Target, an XRE family transcriptional regulator from Rhizobiaceae: MSMTTPILHEVTKVSATQDVDVYIVNVDLTDMNGERYVCDYCSRPDDSFGLNPIIRAWLTDNPDFPIDPYVPPAEPTAEELRAMMPPISPRQLRLALVRNGHSLASVDAAISALPDGQEKEESQIAWEYGTSFERLSPTLQAVAGALQMAPESVDVMWSQALAI

Starting minibinder, 82 residues: MSEEVFQYYLKKFKSAKTKKEFKNDVKEYVKYLAKELNKPDPEAFIEKAEQKAKKRQEYLEIPSKAQKEDVIMYIIELIEKN

Computed backbone of the complex, before any changes:
Amino acid sequence: MSMTTPILHEVTKVSATQDVDVYIVNVDLTDMNGERYVCDYCSRPDDSFGLNPIIRAWLTDNPDFPIDPYVPPAEPTAEELRAMMPPISPRQLRLALVRNGHSLASVDAAISALPDGQEKEESQIAWEYGTSFERLSPTLQAVAGALQMAPESVDVMWSQALAI
Amino acid sequence: MSEEVFQYYLKKFKSAKTKKEFKNDVKEYVKYLAKELNKPDPEAFIEKAEQKAKKRQEYLEIPSKAQKEDVIMYIIELIEKN
């Protein structure tokens, strides 16, 4: 079974990347199995395999072809980063609060001061019996609010707790 | 190397739907080919093959079928020459 040499039929778009001389090229090609299709192809200058040398020659022969600028991915927001933080154990949470200057009595008082109702009772249950705490859990947010902890201070505490 | 086994792995590469699937397919082929060619340390090739695959994915969600061809040909040359 012979493998065919890939064929470059057309380049329709060239986009820059953050790496110098590395491009995303939209190409119409026939691949080594004889299949024809259009795809994006990441072309690097020092790769001698497959279609890449053909694409590199094309780029050299077409220096005036327009190159779209690199658009970096959007940076995640602070809330997106918080959602990705790993959970911590009850031991980690209690130690981290104490090490950040918050007595366990002050945490108990903060929970007790919540408005009476289902949310207060669920926070008491989560605090006393929970086996895992999420960075964005309602209990943690209520406690942090009552202790007047800025979200950034909670982020730092969370990082410290993960290391315990 | 058997043409039938090469086509099996090439089809496996081309049908991977995620970066994780493709990375695992690359590792599997490296181990197979290194063993087939009696290389004493198949693990020595995995890092280079995975780096080649990673560079093909860096600016794409997943490499195109044509780029997966490049990766399999690189793996063959890497293992045959070393």

The site spanned target strands and loops, with nonpolar side chains (I24, M32, Y37, Y41, F49) among acidic ones (D19, D31, E35, D47). The binder met it with helices 1, 3 and 4 and the loop between the last two. All structures and effects on binding were computed, not measured.

## Round 1: Y59H+Y74W

Against the starting design, Y59H+Y74W was predicted to bind more strongly. In the binder's loop, histidine kept tyrosine's hydrogen bond to target D19 and traded contact with V22 for C42. On helix 4, tryptophan offered target F49 a broader ring. Either could have helped, and both entered the new reference.

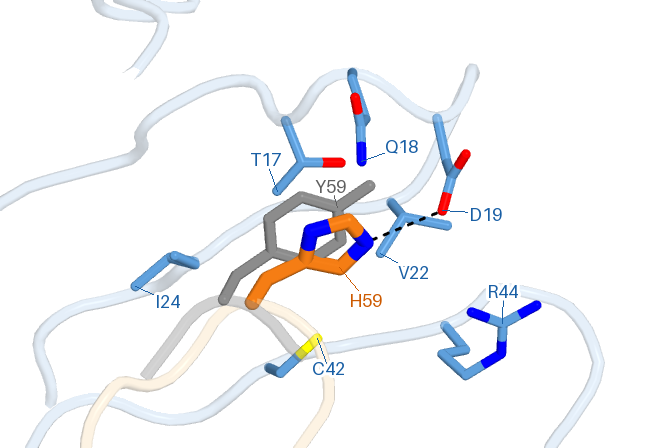
Y59H near target T17, D19, I24 and C42, with the old side chain gray, the new one orange and target residues blue. The close-ups each come from a single predicted structure, whose polar contacts are dashed; only those that persist from model to model count as bonds in the text.

## Round 2: R56Q+E69K

One would expect R56Q+E69K to bind more weakly than the reference. On helix 3, R56 had formed a salt bridge with target D47 and hydrogen bonds to Y41 and the F49 backbone; glutamine only hydrogen-bonded to D47. On helix 4, K69 paired with target D31 and E35 but lost glutamate's hold on M32 and N33. The new charge pairs apparently could not cover the losses.

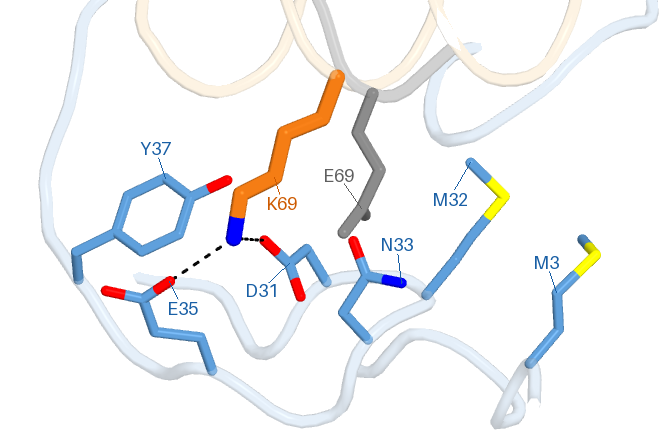
E69K beside target D31, M32, N33 and E35.

## Round 3: K55Y+H59S

For K55Y+H59S, the predicted call was reduced binding. Y55, on helix 3, removed a like charge near target R44 and hydrogen-bonded to D46. Serine, however, reached only target T17, giving up histidine's contacts with Q18, D19, I24 and C42, which may have cost more.

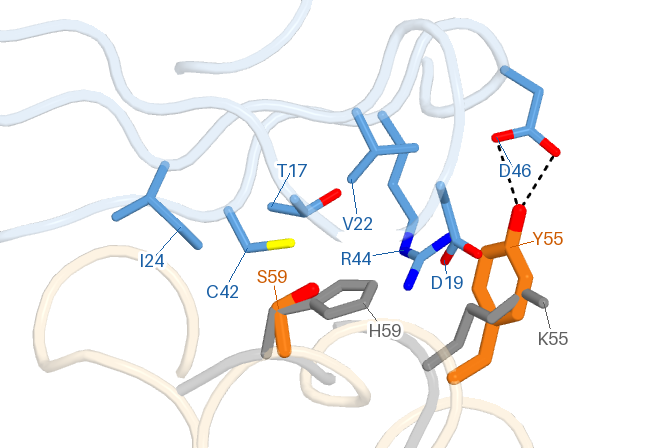
K55Y and H59S with target T17, D19, I24, R44 and D46.

## Round 4: K65L+D70N

With K65L+D70N, modelled engagement faded sharply. Both lay on helix 4. Leucine still touched target Y37 but could not replace lysine's salt bridge to E35. Asparagine abandoned aspartate's hydrogen bonds to target Y41 and the L51 backbone for D47 and the F49 backbone, while binder R56 lost its bonds to Y41 and F49.

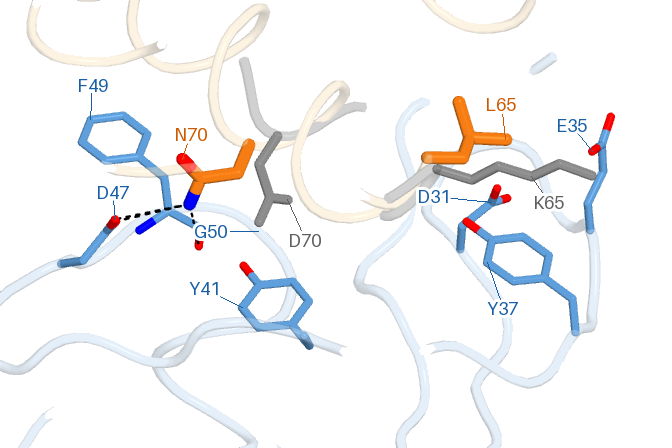
K65L and D70N among target E35, Y37, Y41, D47 and F49.

## Round 5: K55L+Q67E

The computed effect of K55L+Q67E was strongly unfavorable. L55 escaped the repulsion from target R44 but found no lasting partner. On helix 4, E67 kept glutamine's bond to the target C42 backbone and lost the one to Y41. Removing positive charge and adding negative charge plausibly suited this acidic surface poorly.

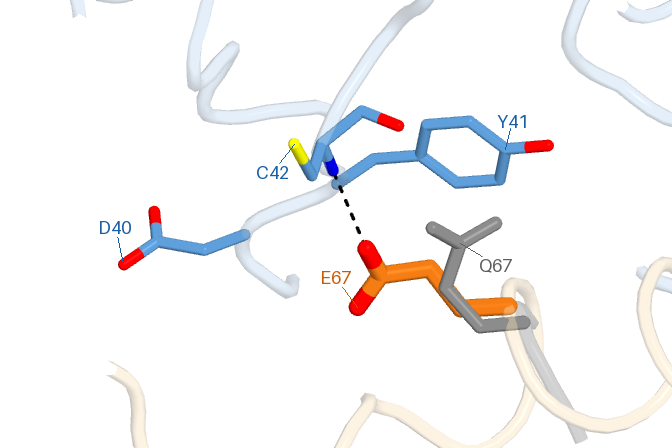
Q67E next to target D40, Y41 and C42.

## Round 6: M73F

M73F came out stronger than the reference in the prediction. On helix 4, methionine had lain against target M3, M32 and F49; phenylalanine kept these and reached M1 too. A rigid aromatic ring probably filled this nonpolar patch better, and it was carried forward.

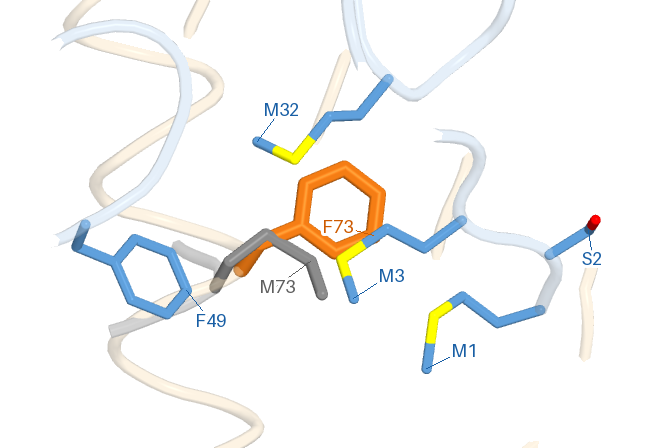
M73F amid target M1, M3, M32 and F49.

## Round 7: L10I+E77H

One would expect L10I+E77H to bind far more weakly. On helix 1, isoleucine lost leucine's contact with target N33, and binder Q7 lost its hydrogen bond there. H77, on helix 4, touched target F49 as glutamate had. Helix 1 may have loosened, though the contacts hardly explain so large a drop.

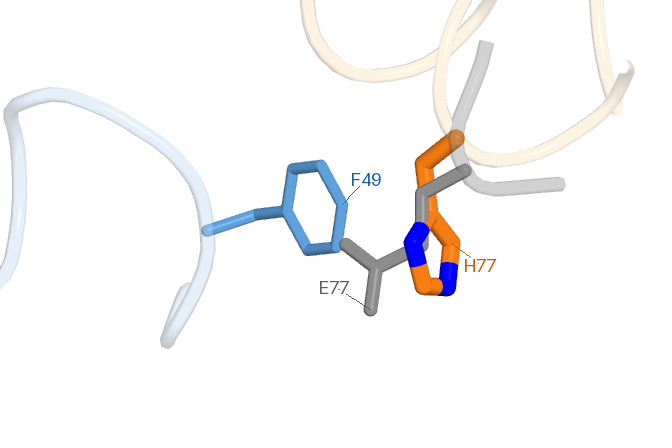
E77H beside target F49.

## Round 8: H59P+E69H

The prediction for H59P+E69H was reduced binding. Proline stayed against target T17, I24 and C42 but had no donor for the hydrogen bond to D19. H69 removed the like charge near target D31 and reached L51, yet lost the bond to the N33 backbone. Either lost bond could have mattered.

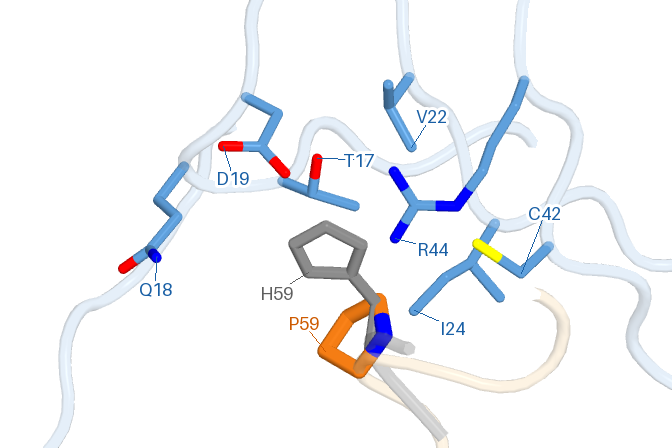
H59P with target T17, D19, I24 and C42.

## Round 9: K65F

K65F weakened modelled engagement greatly. Phenylalanine touched target Y37, as lysine had, but the salt bridge to E35 vanished. Leucine had lost the same bridge in round 4, and this single mutation suggested that the charge mattered more than nonpolar bulk.

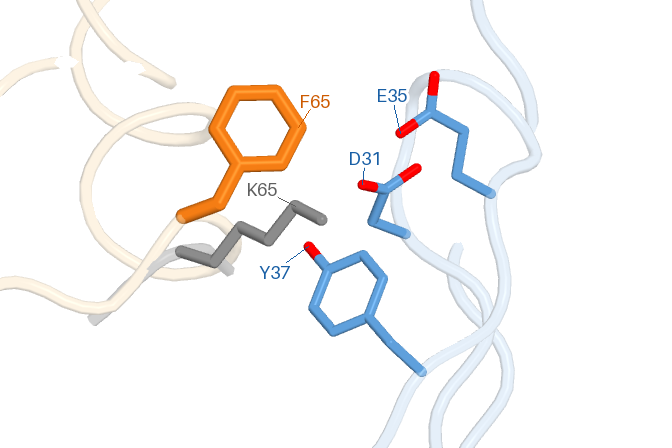
K65F near target D31, E35 and Y37.

## Round 10: R56L+H59A

R56L+H59A was computed to be highly unfavorable. Leucine exchanged arginine's polar links to target D47, Y41 and F49 for a contact with C42. Alanine kept target I24 and C42 but lost T17, Q18 and D19. Neither side chain could hydrogen-bond, a likely handicap beside these aspartates.

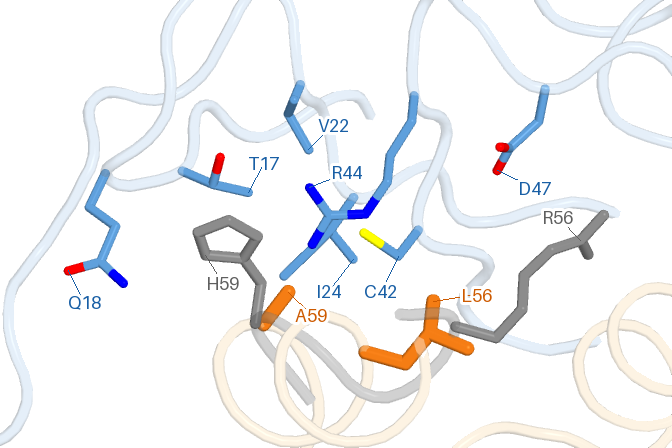
R56L and H59A with target T17, I24, C42 and D47.

## Round 11: E58K+E69V

Compared with the reference, E58K+E69V was predicted to be stronger. On helix 3, K58 gave up a salt bridge to target R44 but turned repulsion from D19 into a new bridge. Valine shed the like charge near target D31 and still nestled against D31 and M32, though without glutamate's bonds to the M32 and N33 backbone. Relief of repulsion at either site could explain the gain, and both mutations joined the reference.

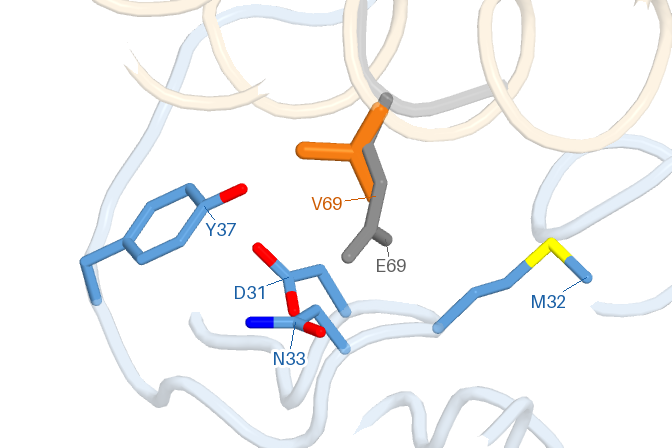
E69V against target D31, M32 and N33.

## Round 12: E3Y

One would expect E3Y to bind about as tightly as the reference. On helix 1, glutamate had hydrogen-bonded to the backbone of target M1, whereas tyrosine made no persistent contact. That bond to a probably mobile terminus seemed worth little, and E3 stayed.

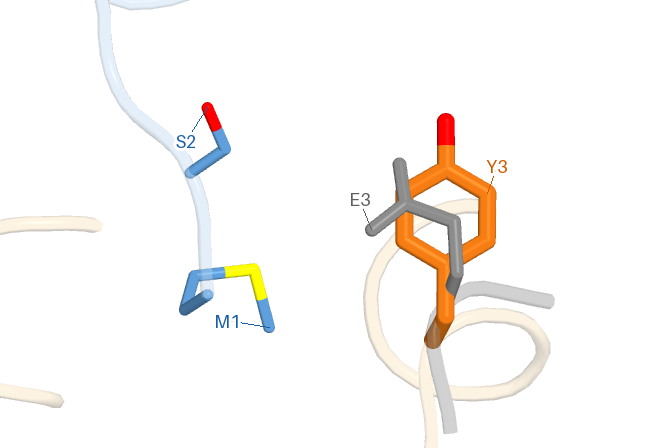
E3Y near target M1 and S2.

## Round 13: V69S

V69S drew a prediction of reduced binding. Serine still touched target D31 but lost M32, which valine's methyl groups had reached. Binder Q7 regained its hydrogen bond to target N33, apparently too little to replace that nonpolar contact.

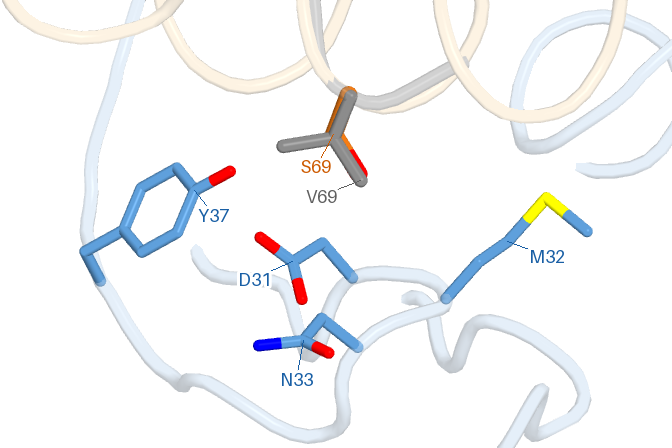
V69S beside target D31 and M32.

## Round 14: Q7S+D70Q

Modelled engagement fell with Q7S+D70Q. S7 lost only a glancing contact with target N33. Q70 kept the bonds to target Y41 and the L51 backbone and also reached M32 and F49, but binder R56 lost its bonds to Y41 and F49, as with D70N. Aspartate may have helped position that arginine.

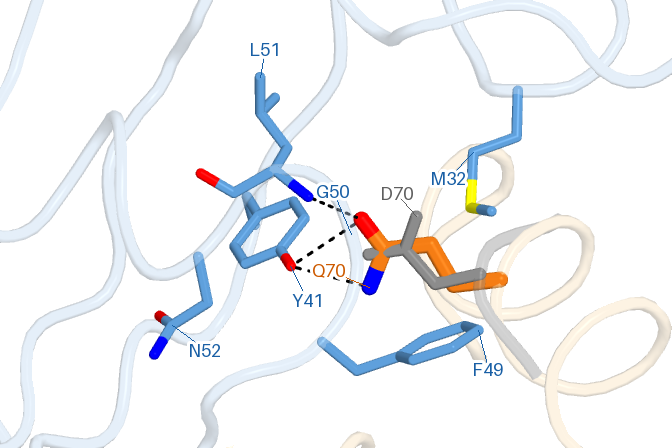
D70Q among target M32, Y41, F49 and L51.

## Round 15: F73H

The computed effect of F73H was unfavorable. Histidine kept phenylalanine's contacts with target M3, M32 and F49 and hydrogen-bonded to N33. Its smaller, more polar ring presumably suited the greasy patch less well.

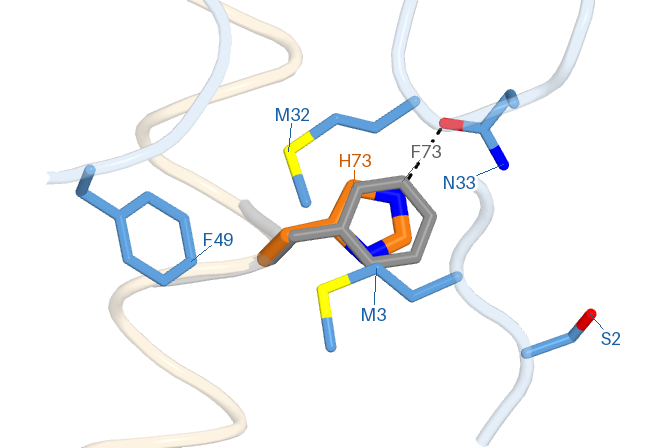
F73H with target M3, M32, N33 and F49.

## The final design

The best design came from round 11 and carried E58K+Y59H+E69V+M73F+Y74W. It was predicted to bind far better than the start, with a confidently modelled interface.

Final sequence: MSEEVFQYYLKKFKSAKTKKEFKNDVKEYVKYLAKELNKPDPEAFIEKAEQKAKKRQKHLEIPSKAQKVDVIFWIIELIEKN

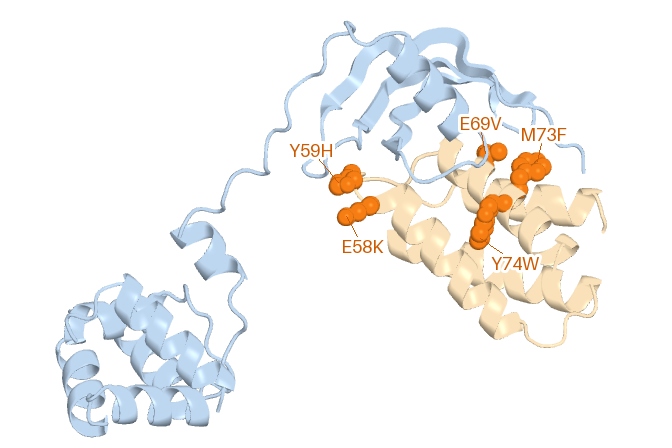
The final complex, target pale blue and binder pale orange, with side chains that differ from the start as orange spheres.

The predictions favored nonpolar side chains on helix 4 facing target M3, M32 and F49, and positive charges facing the acidic residues. Single mutations gave the clearest evidence: binder K65 for target E35, phenylalanine at 73 over methionine or histidine, and valine at 69 over serine. Binder position 3 tolerated change.

Paired mutations pointed less certainly to binder R56 for target D47, Y41 and F49, with D70 and Q67 also meeting Y41. They supported a hydrogen-bonding ring at 59 and lysine at 58 for target D19, and tryptophan at 74 against F49. The changes to avoid, on these predictions, were those that broke the salt bridges of K65 or R56, shrank the ring at 59, or put polar groups against target M32, even when they brought new contacts.